The target, a DUF4440 domain-containing protein from Bacillaceae: MEQSHSNIQVRQDTRKLGEILSDDFFEIGSSGNTCNKEDCLESGVILTEMSLHNYQINLLADDVILATYYLVDKTRNRNTLRSSIWKHINGRWQLYFHQGTKTELQLVEFRNNRKNL

The starting design, a 68-residue minibinder: QLSAVLSEDELILIYDALSLLPRRPYKVKVEFDSGNIITITANKDGATIRFERPLPDGSIREDERTLN

A model of the two together, with the target as the first chain:
Amino acid sequence: MEQSHSNIQVRQDTRKLGEILSDDFFEIGSSGNTCNKEDCLESGVILTEMSLHNYQINLLADDVILATYYLVDKTRNRNTLRSSIWKHINGRWQLYFHQGTKTELQLVEFRNNRKNL
Amino acid sequence: QLSAVLSEDELILIYDALSLLPRRPYKVKVEFDSGNIITITANKDGATIRFERPLPDGSIREDERTLN
């Protein structure tokens, strides 16, 4: 009974991620690894606590969004800069590209750098 | 369900955060430039989304919803 319930929940979470990622999704991880949609659906993420800061959306075209932000990974105690490209495909926004980059910038420095542009 | 209470920009951000955490349990806190904060806590039994919105008088408006 518990095993069946857990399996249903895992399948629902994978289905939700599969609906978010475009079929040609590609990711460059902050550690330098890459994955496509199938790789990301199969990989496990153990308990993770994070916060996203100064999330900014830039409309590059009617159907293309660039999102950028600062991410604090409390599980690994590291900070990363993140970029995502979203495309509007088949009536919904789908994640097309994601990249993380490890950073030594602190959040306050990141915020100051944005204001000076 | 989420679309009933969130803007399109907030939905994209929530899905961006969820794409980093495809499996439960997890906790994600998102702080917007406006000072709005969305916190998602998910476990095997369900998930909650908490909203914190600063008001001009310095107080904070809070909402919380449970997800399946």

The site had two main parts. The binder's first helix lay against a largely aromatic target surface that included Tyr55, Tyr69, Trp86 and Trp93, while its first strand paired with the target backbone from Thr48 to Asn54. The binder loop between them reached toward target Asp13 and Leu17.

All structures and effects on binding described here were inferred by computation, and none was measured. Each mutant was made from, and compared with, the best design so far, called the parent.

## Mutant 1: K44Q

Binder Lys44, in a loop, only grazed target Gln9. The prediction placed the mutant about level with the parent, which was retained. Gln44 made similarly marginal contact with target His5, Ser6 and Gln9, suggesting that neither side chain contributed much.

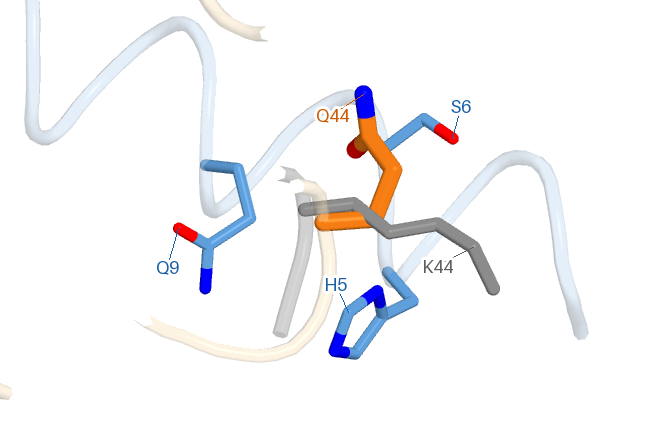
K44Q near target His5, Ser6 and Gln9, with the old side chain in gray, the new one in orange and target residues in blue. Dashes in these pictures mark polar contacts in a single prediction; the description keeps to bonds found in a majority of the models.

## Mutant 2: D16V

Asp16, in the binder helix, hydrogen-bonded to target Tyr55 and Ser84 and lay against Tyr55, Tyr69 and Trp86. Valine was computed to be unfavorable and was not kept. The mutant could not be placed reliably on the target, plausibly because a valine side chain cannot accept hydrogen bonds from the target's hydroxyl groups.

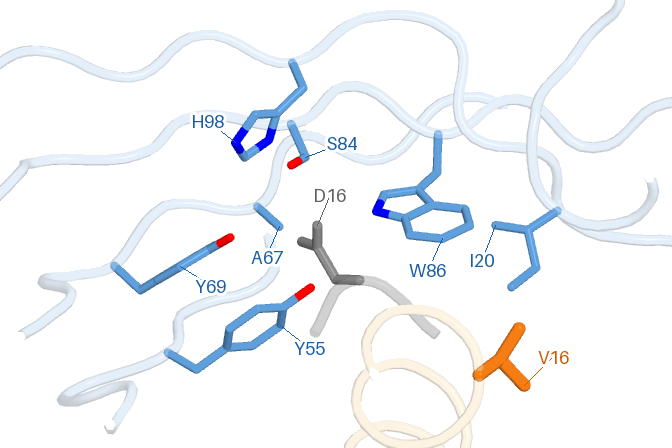
D16V laid onto the parent's pose, among target Tyr55, Tyr69, Ser84 and Trp86.

## Mutant 3: Y15N/K44E

Binder Tyr15 rested on target Ile20 and Trp86 from the helix, while binder Lys44 brushed target Gln9. The double mutant came out ahead in the prediction and became the parent. Asn15 kept both neighbors, and Glu44 had no consistent target contact. Binder Asp16 gained a hydrogen bond to target Trp86, and binder Ala17 met target Leu52. A smaller residue at 15 may have let the helix settle better, but neither substitution was tested alone.

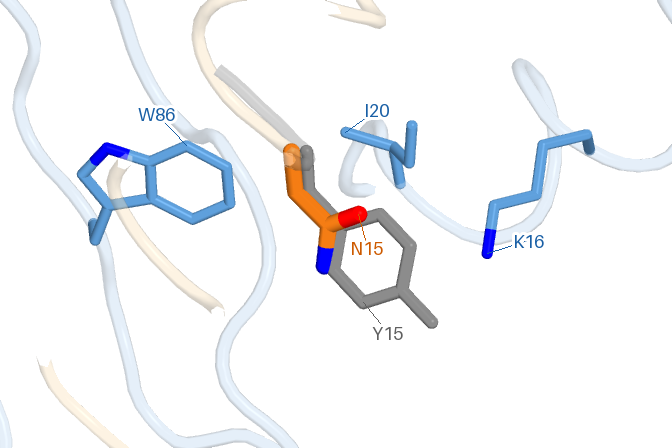
Y15N beside target Lys16, Ile20 and Trp86.

## Mutant 4: L13F/V28L

Leu13 of the binder helix contacted target Tyr55, and Val28 of the binder strand contacted target Met50. Enlarging both was computed to be highly unfavorable, so the parent stood. No dependable model of the complex emerged. Crowding was a possible cause, although it could not be assigned to either position.

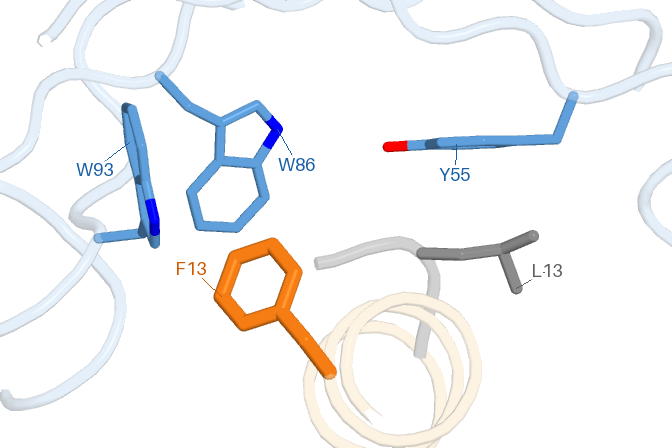
L13F superimposed on the parent's pose, with target Tyr55, Trp86 and Trp93.

## Mutant 5: V28A/K29R

In the binder strand, Val28 touched target Met50, while Lys29 paired with the backbone of target Met50 and Leu52 and leaned on Ser51. This mutant came out behind in the prediction and was dropped. Backbone pairing survived and Ala28 still reached Met50, but the Ser51 contact disappeared, as did that between binder Ala17 and target Leu52. Either substitution might have loosened the packing.

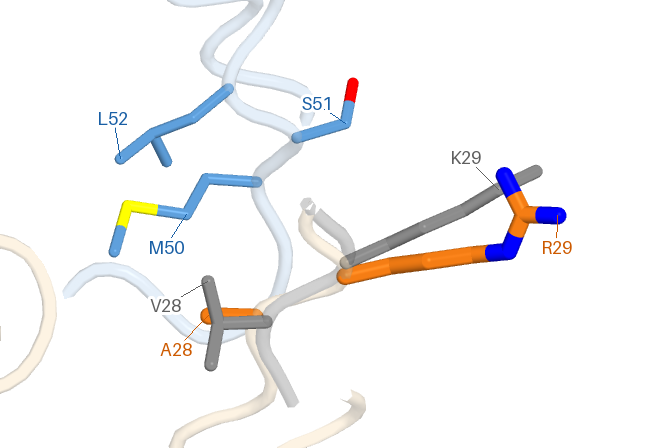
V28A/K29R alongside target Met50, Ser51 and Leu52.

## Mutant 6: N15Y/D16N

Binder Asn15 lay on target Ile20 and Trp86, and binder Asp16 now hydrogen-bonded to target Tyr55, Tyr69, Ser84 and Trp86. The prediction put the mutant far behind, with no reliable placement, and it was discarded. Because the starting design had accommodated Tyr15, suspicion fell on Asn16, which removed a charge and turned an acceptor into a donor. That substitution was not isolated, however.

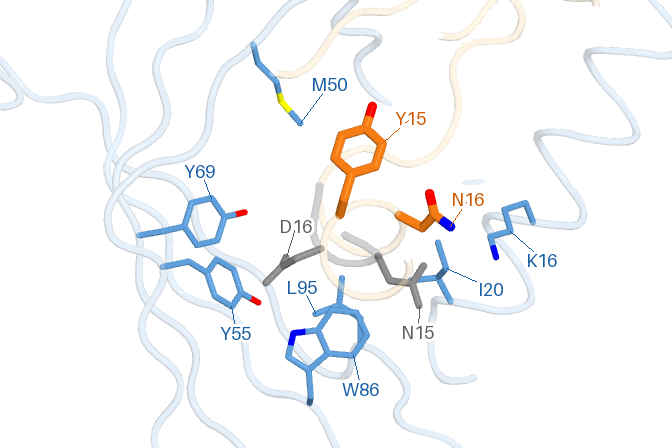
N15Y/D16N laid onto the parent's pose, near target Ile20, Tyr55, Tyr69 and Trp86.

## Mutant 7: L13I

Binder Leu13 sat against target Tyr55. Its isomer, isoleucine, came out far ahead in the prediction and was carried forward. Ile13 touched the same tyrosine, and binder Asn15 lost contact with target Trp86, so the contacts did not explain the gain. Branching nearer the backbone may simply have fitted this space better.

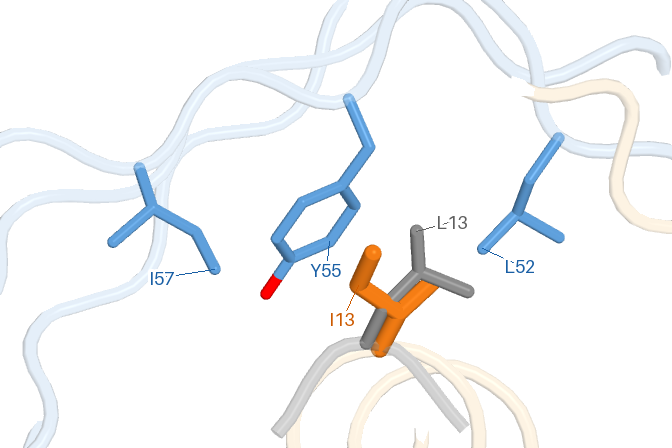
L13I with target Leu52, Tyr55 and Ile57.

## Mutant 8: I13M/P22L

In the new parent, Ile13 contacted target Tyr55, and loop residue Pro22 contacted target Val45. Replacing both was computed to be strongly unfavorable, and neither change was kept. Met13 reached target Ile57 as well as Tyr55, but Leu22 only skimmed target Asp13, and binder Leu21 left target Thr48. Losing proline's rigidity may have disturbed the loop, though methionine could also have been responsible.

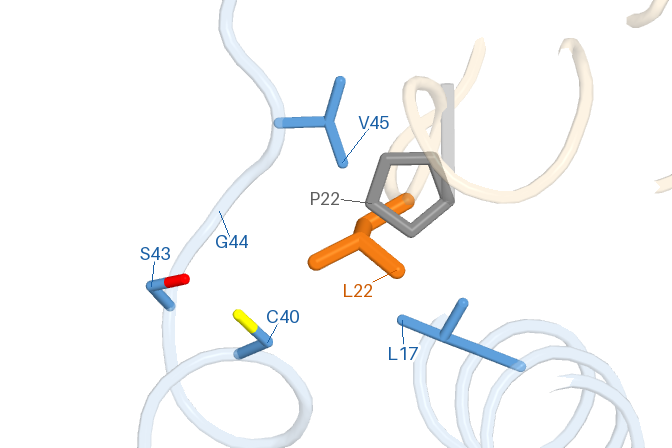
P22L near target Leu17, Cys40, Ser43, Gly44 and Val45.

## Mutant 9: D16G

Binder Asp16 sat within its hydrogen-bond network with target Tyr55, Tyr69, Ser84 and Trp86. With glycine there, the design fell far behind in the prediction and was set aside. Only a faint contact with Trp86 remained. Glycine also tends to destabilize helices, but loss of the carboxylate was common to the valine, asparagine and glycine mutants and seemed the simplest explanation.

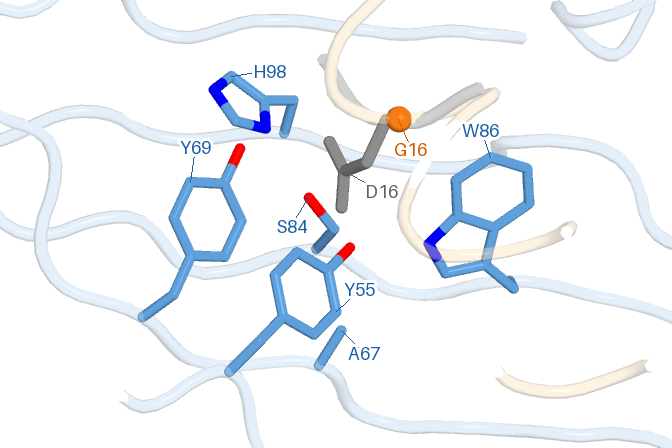
D16G among target Tyr55, Tyr69, Ser84 and Trp86.

## Mutant 10: L21K

Leu21, in the binder loop, nestled against target Leu47, Thr48 and Met50. Lysine was computed to be favorable, and this mutant became the parent. Lys21 found different target partners, lying along Leu17 and Val45 and hydrogen-bonding to Ser43 and the backbone of Cys40 and Ser43.

Nearby, binder Leu20 reached target Leu71, binder Pro22 moved from target Val45 to Met50, and binder Arg23 paired with the backbone of target Leu47. Lysine's long chain and terminal amine probably anchored the loop well enough to outweigh a lost hydrogen bond between binder Asp16 and target Tyr69.

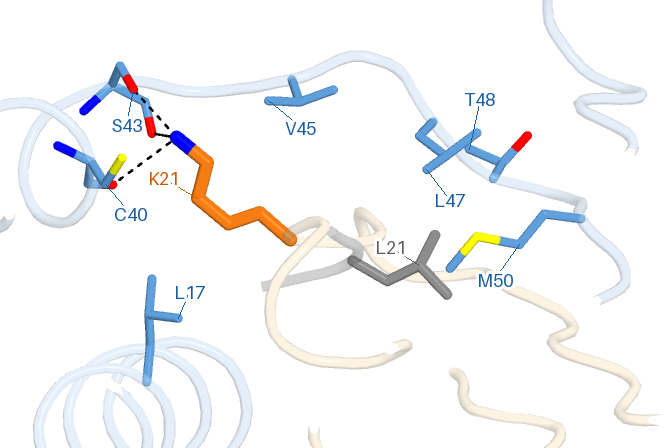
L21K with target Leu17, Cys40, Ser43, Val45, Leu47, Thr48 and Met50.

## Mutant 11: P25D

Binder Pro25, just before the strand, scarcely contacted target Thr48. Aspartate came out far behind in the prediction and was not adopted. Its own contact was equally slight. Despite gains at binder Asn15 and Glu31, binder Arg23 lost its backbone pairing, and binder Glu8 and Leu20 lost packing against target Trp93 and His98, respectively. The proline probably served to shape the loop.

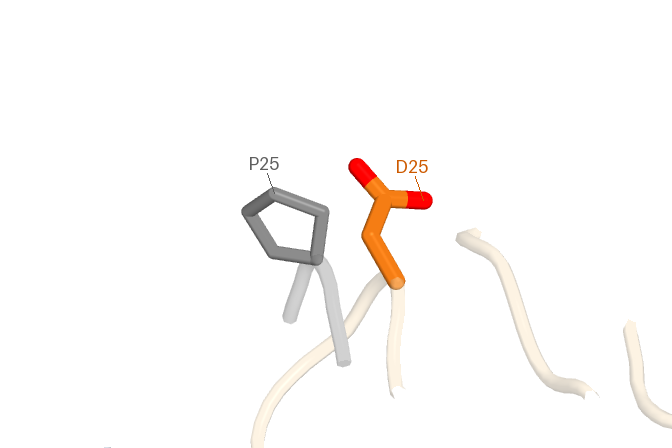
P25D, with no target residue close enough to be drawn.

## Mutant 12: S19M

Ser19 of the binder helix lightly touched target Leu17, Ile20 and Leu95. Methionine was computed to be very unfavorable, leaving the parent in place. Met19 extended to target Phe25, Leu95 and His98, while binder Leu20 lost His98. The larger side chain may have won its contacts by displacing a better-fitting neighbor.

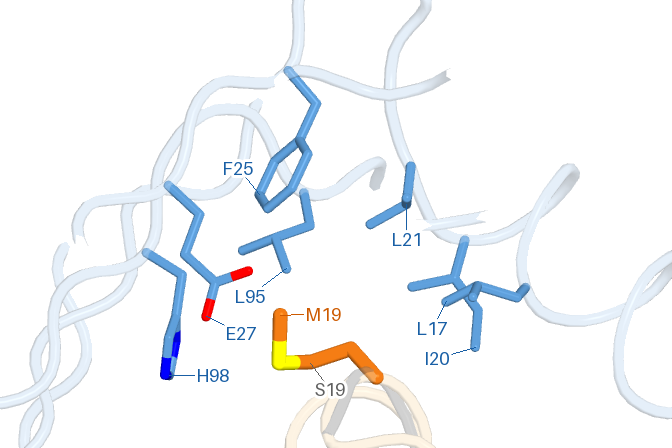
S19M among target Leu17, Ile20, Phe25, Leu95 and His98.

## Mutant 13: R24T

Arg24, in the binder loop, formed a salt bridge with target Asp13 and both packed against and hydrogen-bonded to target Gln9. The threonine mutant came out behind in the prediction and was not retained. Thr24 hardly reached either partner. A new contact between binder Arg23 and target Ile46 apparently could not make up for the lost charge and length.

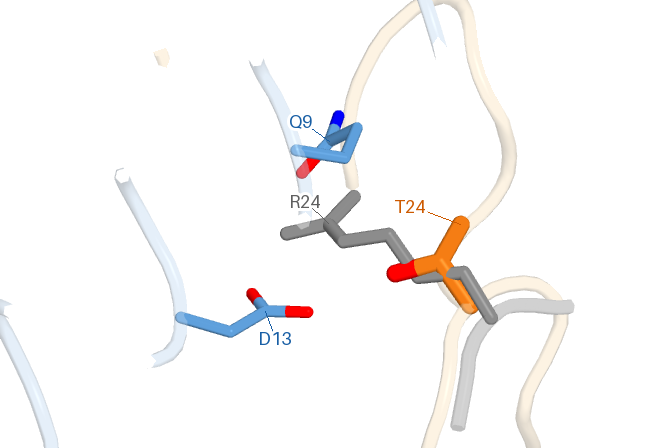
R24T opposite target Gln9 and Asp13.

## Mutant 14: Y26Q

Tyr26 began the binder strand and rested on target Thr48. The computed effect of glutamine was strongly unfavorable, and tyrosine stayed. Gln26 largely lost Thr48. Although some packing appeared elsewhere, binder Lys21 lost its contact with target Leu17 and its hydrogen bond to Cys40, and binder Leu20 left target His98. The ring may therefore have braced the adjoining loop.

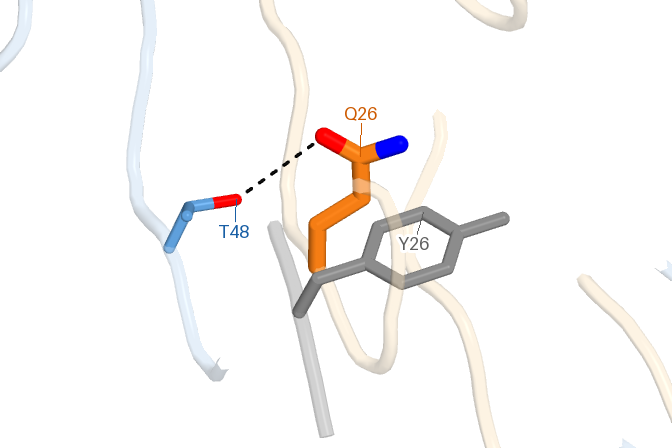
Y26Q beside target Thr48.

## Mutant 15: V30L

Val30, in the binder strand, contacted target Leu52. Leucine left the design behind in the prediction, so valine was kept. Leu30 still met Leu52, and binder Asn15 regained target Trp86. These contacts offered no clear explanation, though valine's greater preference for strands may have mattered.

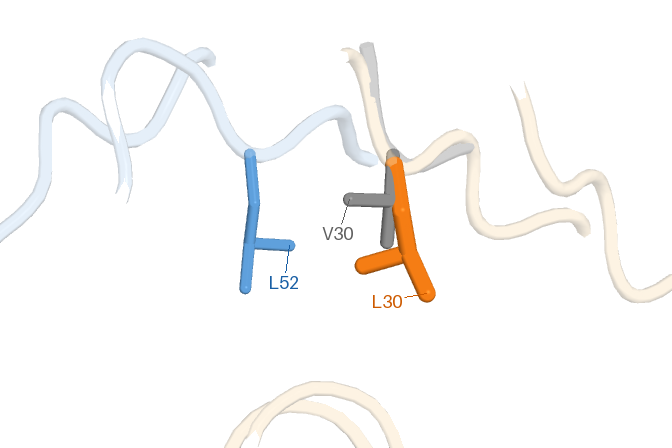
V30L against target Leu52.

## Mutant 16: I12F

Ile12, in the binder helix, lay against target Trp86 and Trp93. Phenylalanine was computed to be roughly neutral, and the parent was unchanged. The ring kept both tryptophans and added target Tyr55, Ile57 and Ile65. However, binder Glu8, Asp9 and Lys21 lost packing against target Trp93, Ile57 and Val45, respectively, so gains and losses may have cancelled.

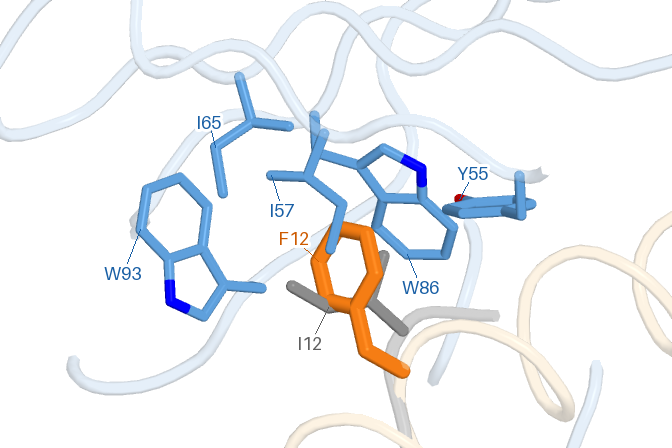
I12F among target Tyr55, Ile57, Ile65, Trp86 and Trp93.

## Mutant 17: Y26N

Binder Tyr26, which leaned on target Thr48, was changed to asparagine. The mutant came out far behind in the prediction and was not kept. No trustworthy arrangement of the complex was obtained. As with glutamine, a smaller polar amide seemed unable to replace the aromatic ring.

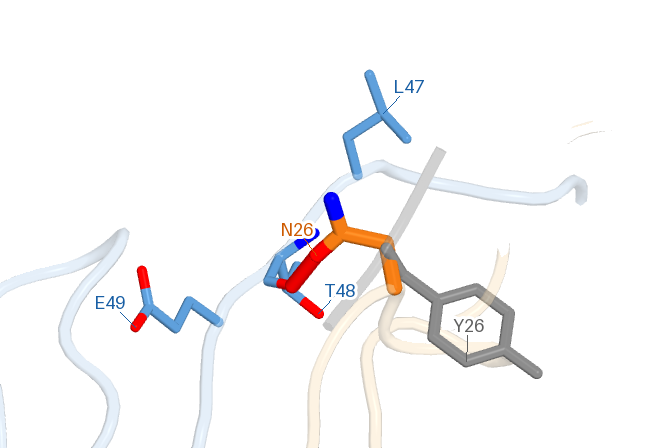
Y26N near target Leu47, Thr48 and Glu49.

## The resulting design

The best design in the series carried L13I/Y15N/L21K/K44E: QLSAVLSEDELIIINDALSLKPRRPYKVKVEFDSGNIITITANEDGATIRFERPLPDGSIREDERTLN

It came out far ahead of the starting design in the prediction, and its interface was modelled with confidence.

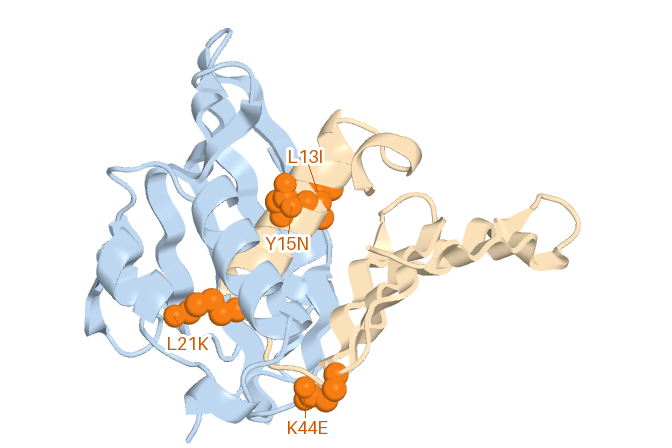
The whole final complex, with the target in pale blue, the binder in pale orange and side chains that differ from the start as orange spheres.

## What the target asked of a binder

In the binder helix, the predictions favored aspartate at 16, hydrogen-bonded to target Tyr55, Ser84 and Trp86, with hydrophobic side chains around it at 12, 13 and 20. Isoleucine was much preferred to leucine at 13, whereas 12 accepted isoleucine or phenylalanine. Asparagine at 15 was favored together with glutamate at 44, their separate effects unresolved.

In the binder loop, the predictions favored lysine at 21 to reach the target backbone at Cys40 and Ser43, arginine at 24 opposite target Asp13, and proline at 25. The preferred binder strand began with aromatic Tyr26, paired with the target through the backbone of residues 27, 29 and 31, and carried valines at 28 and 30 against target Met50 and Leu52.

The predictions argued against removing binder Asp16 or Pro25, shortening Arg24, placing an amide at 26, or adding bulk at 19 or 30. Changes at binder positions 22, 28 and 29 were unfavorable too, but were seen only in double mutants. Additional contacts alone were a poor guide, since larger side chains often gained them while other parts of the modelled interface gave way.